# Reading the interface of a nanobody against an Hpt domain protein

The starting design is a 112-residue nanobody, modelled against an Hpt domain-containing protein from Zooshikella. Every structure and binding outcome here is a computational prediction, and none comes from an experiment.

Target sequence: MEHIDLAALQELQEVMEDEYNQLVETFIRDSEQRIAAMDEALAEHDAEQMRELAHSLKGSCLNMFITPLAHLAREIENLARERQLEPISPLILGLQQEFKTVSRLLKETLTD

Starting nanobody: EVQLVESGGGLVQAGGSLRLSCVASGIDFEEHYFAWYRQPPGNERDWVATIIDENTGYADSVKGRFTVSRDNAKNTLYLQMNSLEPEDTATYYCWDILIDIWGQGTLVTVSS

Folding the sequences together gives this model.
């Protein structure tokens, strides 16, 4: 399965040059924080915060050509918009597992 | 071409059991995440169950009665439905969460 469109990411890497590593590291750090905050939003039943976190994660994933993770975030955003929090818990587990795979792949693209 | 095809729906009396199948093609099934949703007549789709690797989650309305499982060798997702009630009447859909692909649905009718 294609977790990241690596061809598109390679084009971004060529454009960004020396700044590419910082882009990846920022994406990973920010995404980790957003996913952790989703656990807190779910525990507090905060649908508006969940929607905002999912929306932001979706946008970041699309900008990095990470379509499966963006799809998960979009579904969480949609459910949170409708205040349907029950199905979000298993989707967060999927996010965490997919993000682990994505993070590993992104780190493999880093340059010295 | 990616396809998900549900089967196993039908007419069953209250208290009965059915097993639904969802056969996937065109994907590396073992690496994907799946959910079952259902759409009661005249209503929105409702979450039923999710399976991500070995982790499963269930809606409160089906917990203890429904079991989601997968057979990676057969590229098949299952939903075992026991102790069926008339309120379980719906079209049941399988969903590939990572690539956002839905099946065509299979109708389950539970008569009193």
């Amino acid at each position: 399965m294609e977790h990241i469109d690596l061809a598109a990411l390679q084009e971004l890497q060529e454009v960004m040059e020396d700044e590419y590593n910082q882009l990846v590291e920022t994406f990973i750090r920010d995404s980790e924080q957003r996913i952790a905050a989703m656990d807190e939003a779910l525990a507090e039943h905060d649908a508006e915060q969940m929607r905002e976190l999912a929306h932001s994660l979706k946008g970041s994933c699309l900008n990095m050509f990470i379509t499966p993770l963006a799809h998960l975030a979009r579904e969480i955003e949609n459910l949170a918009r409708e205040r349907q929090l029950e199905p979000i818990s298993p989707l967060i587990l999927g996010l965490q597992q997919e993000f682990k795979t994505v993070s590993r792949l992104l780190k493999e693209t880093l340059t010295d | 071409e990616v396809q998900l095809v549900e089967s196993g729906g039908g007419l069953v009396q209250a208290g009965g059991s059915l097993r639904l199948s969802c056969v996937a093609s065109g994907i590396d099934f073992e690496e994907h995440y799946f959910a079952w949703y259902r759409q009661p007549p005249g209503n929105e789709r409702d979450w039923v169950a999710t399976i991500i690797d070995e982790n499963t989650g269930y809606a409160d309305s089906v917990k203890g009665r429904f079991t989601v499982s997968r057979d990676n060798a057969k590229n098949t997702l299952y939903l075992q439905m026991n102790s069926l009630e008339p309120e379980d009447t719906a079209t049941y859909y399988c969903w590939d969460i990572l690539i956002d692909i839905w099946g065509q649905g299979t109708l389950v009718t539970v008569s009193s």

Numbering runs sequentially along each chain and follows no antibody scheme. The nanobody sits on a mostly helical surface. In CDR3, I97 and L98 lie against target L72, W95 meets target E75, and D100 forms a salt bridge with target R74. Framework W47 and CDR2 residues T50 and I52 cover target E86, P87, P90 and G94, while binder D53 hydrogen-bonds to target Q97. CDR1 reaches target M1 and G94.

All mutations are in the nanobody. Each variant is made from and compared with the baseline, the best design so far.

## 1. D53N and G57F

What happens when CDR2 receives D53N and G57F?

Result: Computed binding goes up sharply. G57 has no lasting contact, whereas F57 rests on target P90 and L93, and binder I52 now reaches both as well. N53 keeps the hydrogen bond to target Q97 without aspartate's charge. Covering a nonpolar patch with a ring plausibly explains the gain, though neither mutation is tested alone. Both are carried into the new baseline.

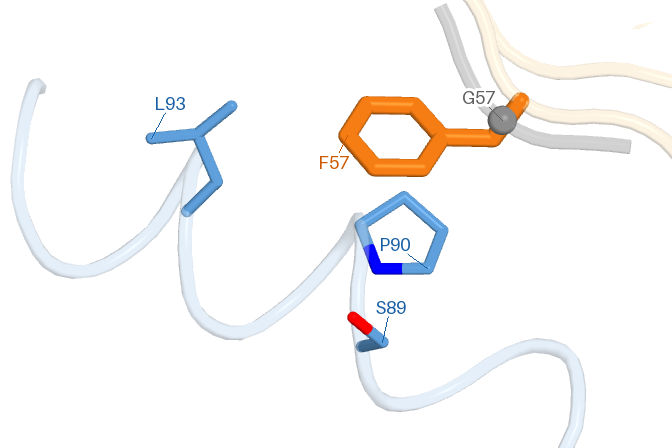
G57F beside target S89, P90 and L93, with the old side chain gray, the new one orange and target residues blue. Dashes in these pictures mark polar contacts in a single prediction; some don't hold up in repeat predictions, and the text doesn't count them.

## 2. E31G and Y33W

How does the design fare with E31G and Y33W in CDR1?

Result: It is predicted to bind worse. E31 only grazes target M1 and H3, and glycine gives that up. W33 extends beyond target G94 to Q97 and E98, but binder I52 loses target L93. The larger ring may unsettle its neighbors, or glycine may loosen the loop. The baseline stays.

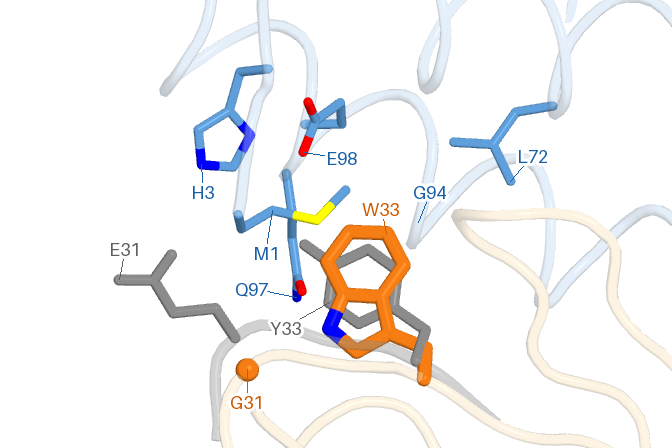
Y33W and E31G with target M1, H3, G94, Q97 and E98.

## 3. I52L and N55D

What is the effect of I52L with N55D, both in CDR2?

Result: The predicted effect is strongly negative. L52 keeps target L93 and G94 but loses P90. N55 lies against target L93, whereas D55 only brushes Q97. A charge beside this nonpolar patch may be costly, and a new hydrogen bond from binder Y33 to target Q97 does not rescue the variant. Neither mutation is kept.

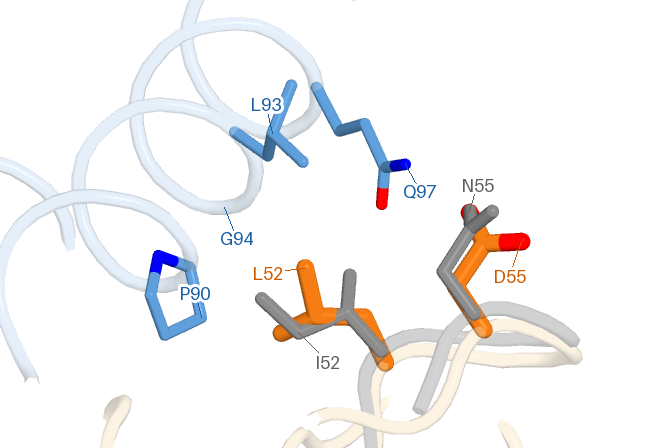
I52L and N55D near target P90, L93, G94 and Q97.

## 4. I52Y and N55V

How do I52Y and N55V perform at those same positions?

Result: This variant is predicted to bind much worse. In the baseline, these residues cover target P90, L93 and G94. The variant cannot be placed reliably, so its contacts are unknown. Tyrosine may be too bulky for the space isoleucine fills, but that is conjecture. The baseline holds.

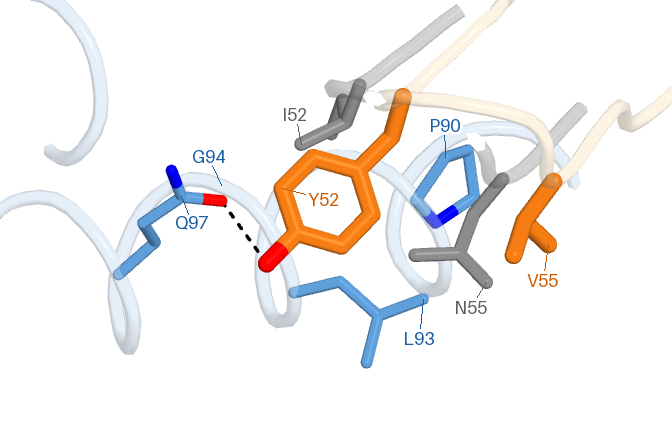
I52Y and N55V with target P90, L93, G94 and Q97.

## 5. F57I and I99A

What follows from F57I in CDR2 and I99A in CDR3?

Result: Computed binding goes down steeply. I57 trades target L93 for E86 and P87 while keeping P90. A99 loses isoleucine's contact with target M1 and just skims H71. Both mutations withdraw from nonpolar partners, which may explain the drop, and both are discarded.

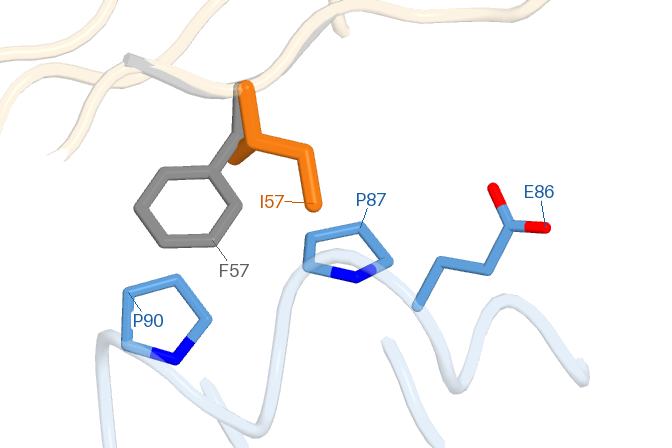
F57I with target E86, P87 and P90, the old binder overlaid on the new pose.

## 6. Y58F and D100A

What do Y58F in CDR2 and D100A in CDR3 do together?

Result: The predicted effect is negative. Binder position 58 has only marginal contact with target E86 either way. A100 still meets target H71 but cannot form aspartate's salt bridge with R74. That lost charge pair is the likelier cause. The baseline is retained.

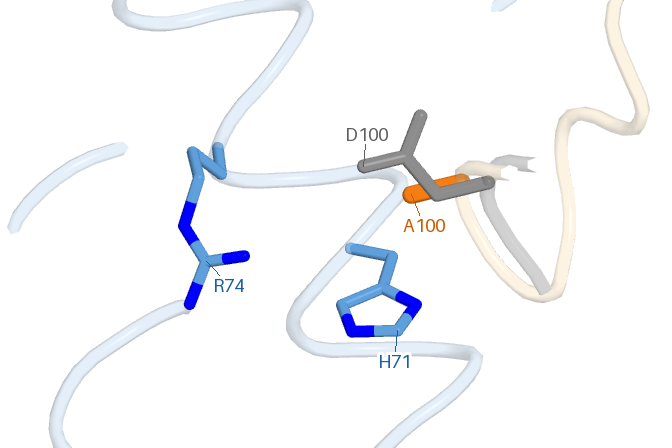
D100A beside target H71 and R74.

## 7. F57L and L98F

How does F57L in CDR2 combine with L98F in CDR3?

Result: The pair is predicted to bind far worse. In the baseline, F57 covers target P90 and L93, while L98 nestles against target M1, L72 and E98, its backbone hydrogen-bonding to H71. No dependable pose emerges for the variant, so the cause is unresolved. Neither mutation stays.

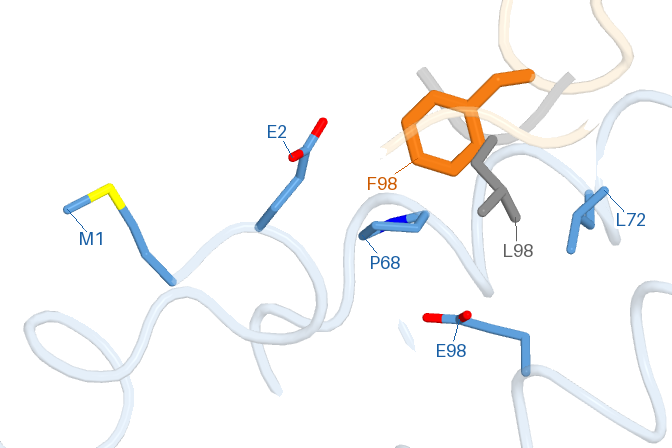
L98F with target M1, E2, P68, L72 and E98.

## 8. N53I and L98I

What comes of N53I in CDR2 with L98I in CDR3?

Result: Computed binding is essentially unchanged. I53 loses the hydrogen bond to target Q97. I98 keeps target M1 and the backbone bond to H71, and touches P68 in place of L72 and E98. These losses seem tolerable, unless one mutation offsets the other. The baseline remains.

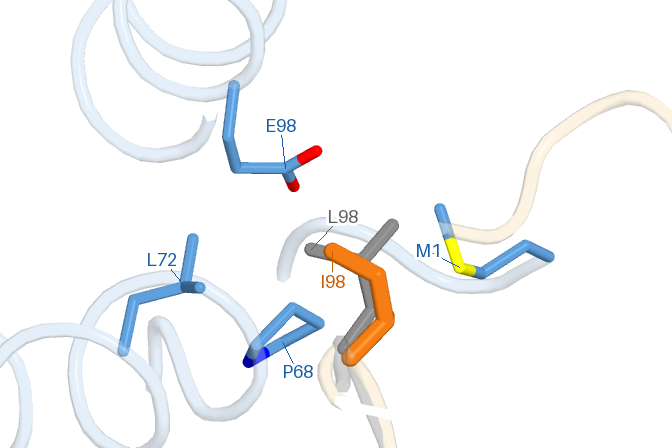
L98I among target M1, P68, L72 and E98.

## 9. Y33L and L98V

How does the nanobody respond to Y33L in CDR1 and L98V in CDR3?

Result: The predicted effect is large and negative. Y33 normally lies over target G94, where the absence of a side chain leaves room for a ring, and L98 reaches target M1, L72 and E98. Smaller replacements could leave gaps, but the pose is too uncertain to tell. The variant is dropped.

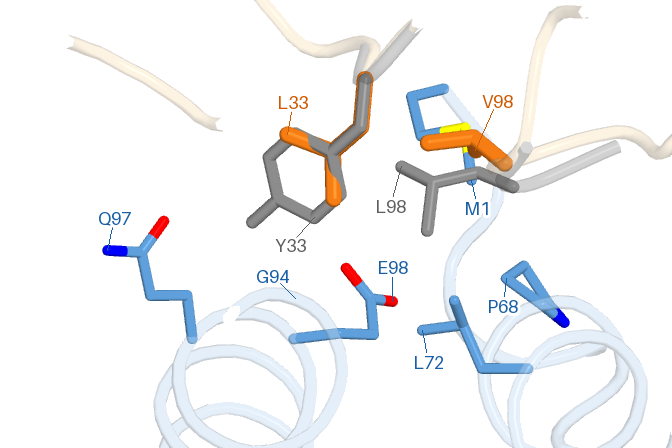
L98V and Y33L near target M1, L72, G94 and E98, the variant overlaid on the earlier design's pose.

## 10. Y58F and I97N

What happens with Y58F in CDR2 and I97N in CDR3?

Result: Computed binding goes down by a wide margin. Y58 hardly meets target E86, but I97 sits against target L72 and L91. The variant has no trustworthy pose. A polar amide probably suits those leucines poorly, making I97N the stronger suspect. The baseline stands.

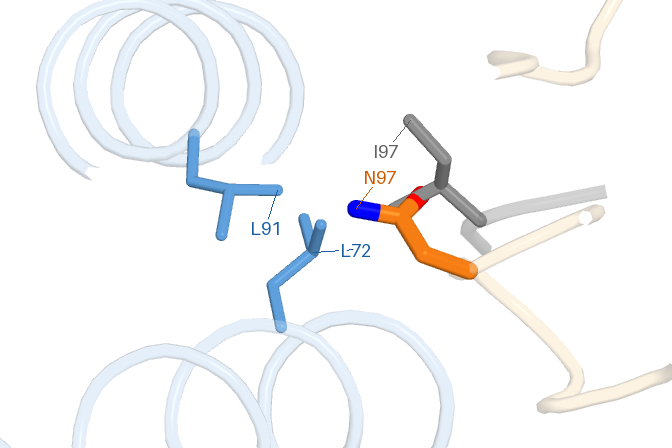
I97N beside target L72 and L91.

## 11. F57L and I99P

What is the outcome of F57L in CDR2 with I99P in CDR3?

Result: The design is predicted to bind much worse. L57 keeps target P90 but loses L93, and binder I52 slips off P90. P99 still touches target M1, and binder W95 gains target L91. Thinner coverage by CDR2 may be responsible, although proline could also strain CDR3. Both mutations are set aside.

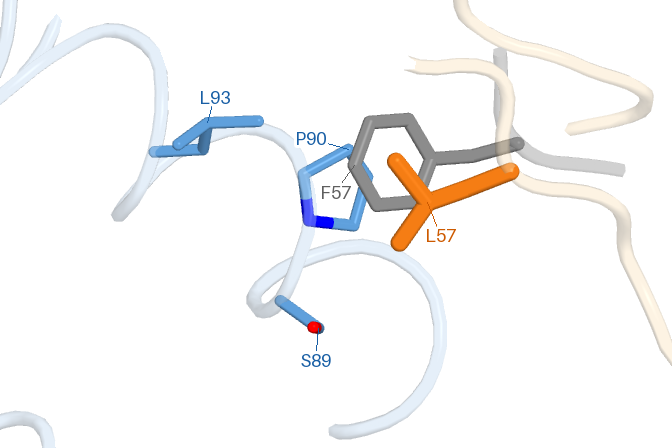
F57L with target S89, P90 and L93.

## 12. H32K and F57L

What if F57L is paired with H32K in CDR1?

Result: The predicted effect is strongly negative. The baseline has H32 against target M1 and F57 against target P90 and L93, but the variant's placement is uncertain. F57L has now accompanied large predicted losses with different partners, suggesting that leucine is a poor substitute for the ring. The baseline is kept.

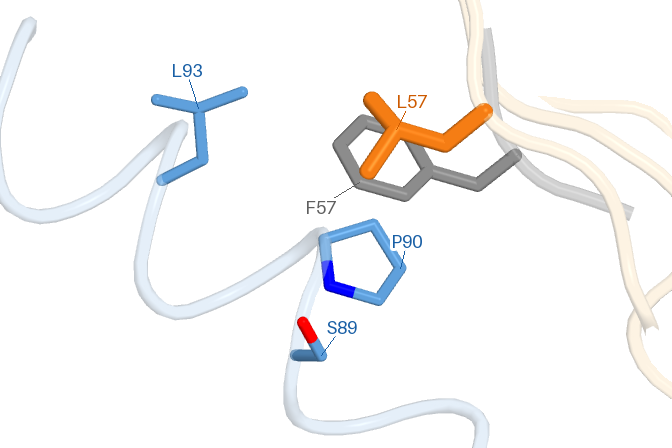
F57L near target S89, P90 and L93.

## 13. I52V and L98I

How do I52V in CDR2 and L98I in CDR3 fare?

Result: Computed binding goes down. The shorter V52 retains target L93 but loses P90 and G94. I98 touches target M1 and P68, without L72, E98 or the backbone bond to H71. Since L98I was tolerated in variant 8, valine's shorter reach is the likelier cause. Neither is adopted.

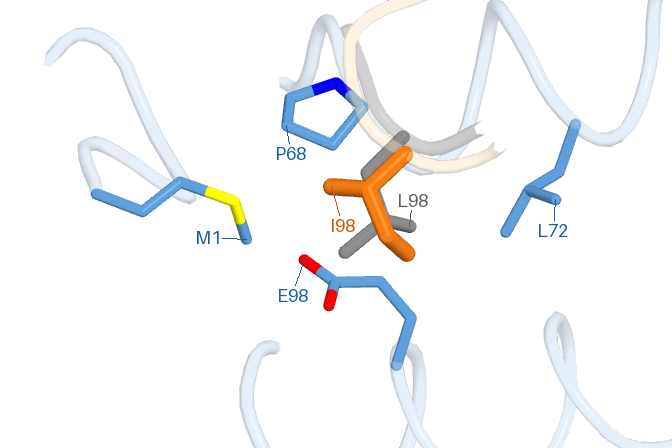
L98I with target M1, P68, L72 and E98.

## 14. D28T and I99R

What do D28T in CDR1 and I99R in CDR3 bring?

Result: This variant is predicted to bind better. Binder position 28 has no stable contact before or after. R99 lies against target M1 as isoleucine did, with no salt bridge evident. Binder E31 now meets target M1 and hydrogen-bonds to H3, and binder Y33 bonds to the backbone of target E98, although binder I52 loses target P90. The gain may come indirectly from a better-seated CDR1, and neither mutation can take sole credit. Both join the baseline.

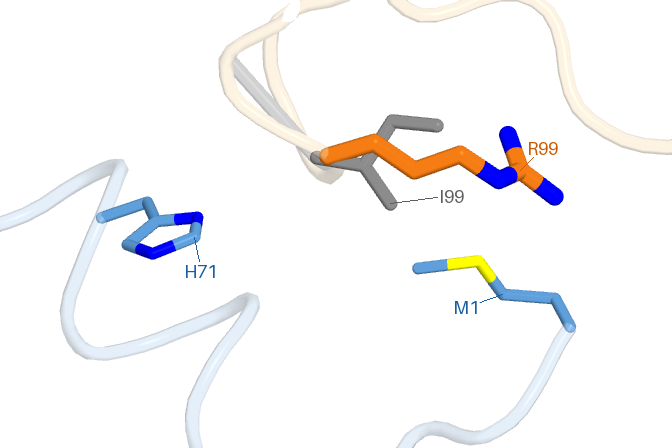
I99R beside target M1 and H71.

## 15. L98F and R99L

What is the effect of L98F and R99L, neighbors in CDR3?

Result: Computed binding goes down sharply. F98 keeps all of leucine's partners, but L99 leaves target M1 and only grazes H71. The hydrogen bonds from binder E31 to target H3 and binder Y33 to target E98 disappear, though E31 gains one to the target M1 backbone. These changes, or crowding by the ring, may explain the loss. The baseline stays.

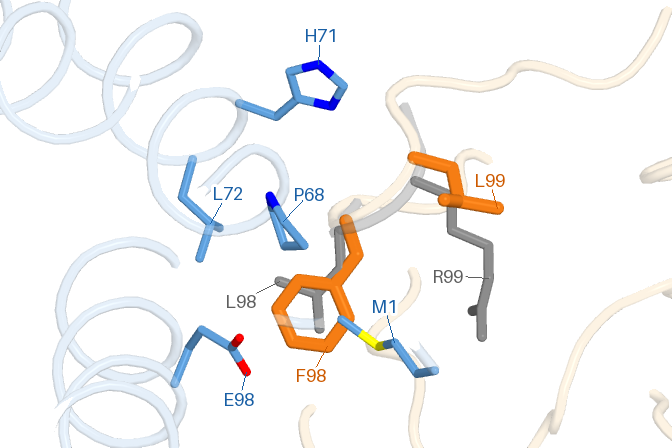
L98F and R99L with target M1, P68, H71, L72 and E98.

## 16. E31D and R99G

How does the design respond to E31D in CDR1 and R99G in CDR3?

Result: The predicted effect is negative. D31 keeps the charge but loses target M1 and H3, perhaps because it is too short. G99 also leaves target M1, and binder Y33 loses its bond to the target E98 backbone. Regained contacts from binder H32 to target M1 and binder I52 to target P90 do not compensate. Both mutations are dropped.

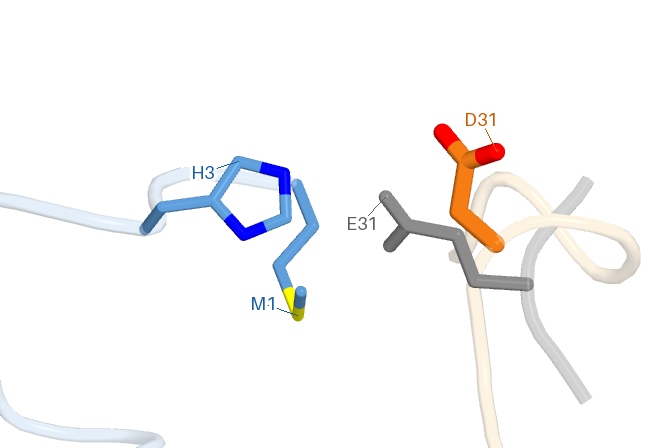
E31D near target M1 and H3.

## 17. Y58N and L98N

What follows from Y58N in CDR2 and L98N in CDR3?

Result: The variant is predicted to bind far worse. Binder position 58 stays at the fringe of target E86. N98 keeps only target M1, losing P68, L72, E98 and the backbone bond to H71. Binder E31 and Y33 lose their hydrogen bonds, and binder R99 leaves target M1. A polar side chain probably fits this largely nonpolar site badly. The baseline holds.

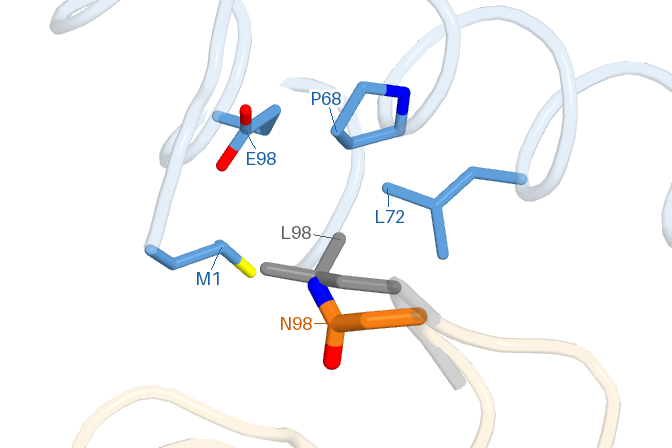
L98N among target M1, P68, L72 and E98.

## 18. E31S and R99G

What happens when E31S in CDR1 accompanies R99G in CDR3?

Result: Computed binding goes down. S31 loses target M1 and H3, G99 only skims target H71, and binder Y33 loses its backbone partner at target E98. The pattern mirrors variant 16, suggesting that long side chains help here, though the shared R99G could account for both outcomes. The baseline is unchanged.

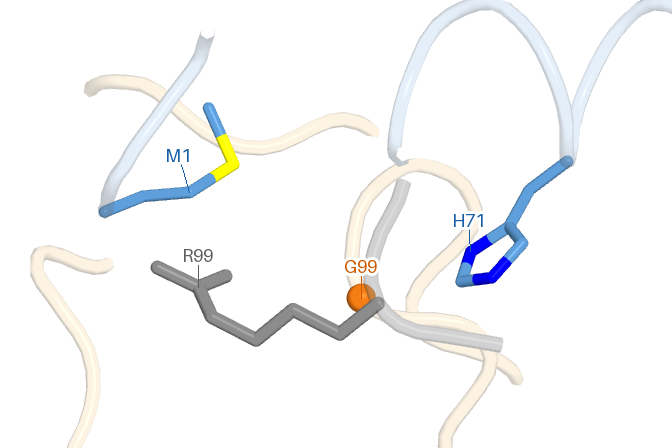
R99G with target M1 and H71.

## What this target wants from a binder

The best design is variant 14, carrying D28T, D53N, G57F and I99R. It is predicted to bind far better than the start, with a confidently modelled interface.

Final nanobody: EVQLVESGGGLVQAGGSLRLSCVASGITFEEHYFAWYRQPPGNERDWVATIINENTFYADSVKGRFTVSRDNAKNTLYLQMNSLEPEDTATYYCWDILRDIWGQGTLVTVSS

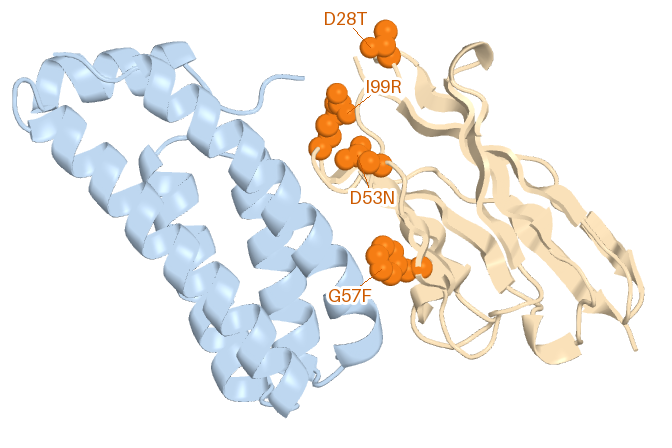
The final complex, with the target pale blue, the binder pale orange and side chains that differ from the start as orange spheres.

The predictions favor well-fitted nonpolar side chains over two target patches. Around target P90, L93 and G94, they favor binder F57, I52 and Y33, with neutral N55 alongside. Around target M1, P68, L72 and L91, they favor binder I97 and L98, with isoleucine at 98 sometimes tolerated. Binder W47, T50 and W95 also contribute contacts but are never varied.

At the edges, the predictions favor an acid at binder position 100 for target R74, glutamate at 31 for target H3, and arginine at 99 beside target M1. The hydrogen bond from binder N53 to target Q97 appears more dispensable.

Because mutations always come in pairs, each preference is an inference. The predictions argue against aliphatic replacements for binder F57, reshaping I52 or Y33, polar residues at 97 or 98, a ring or valine at 98, and shortening the side chains at 31, 99 or 100.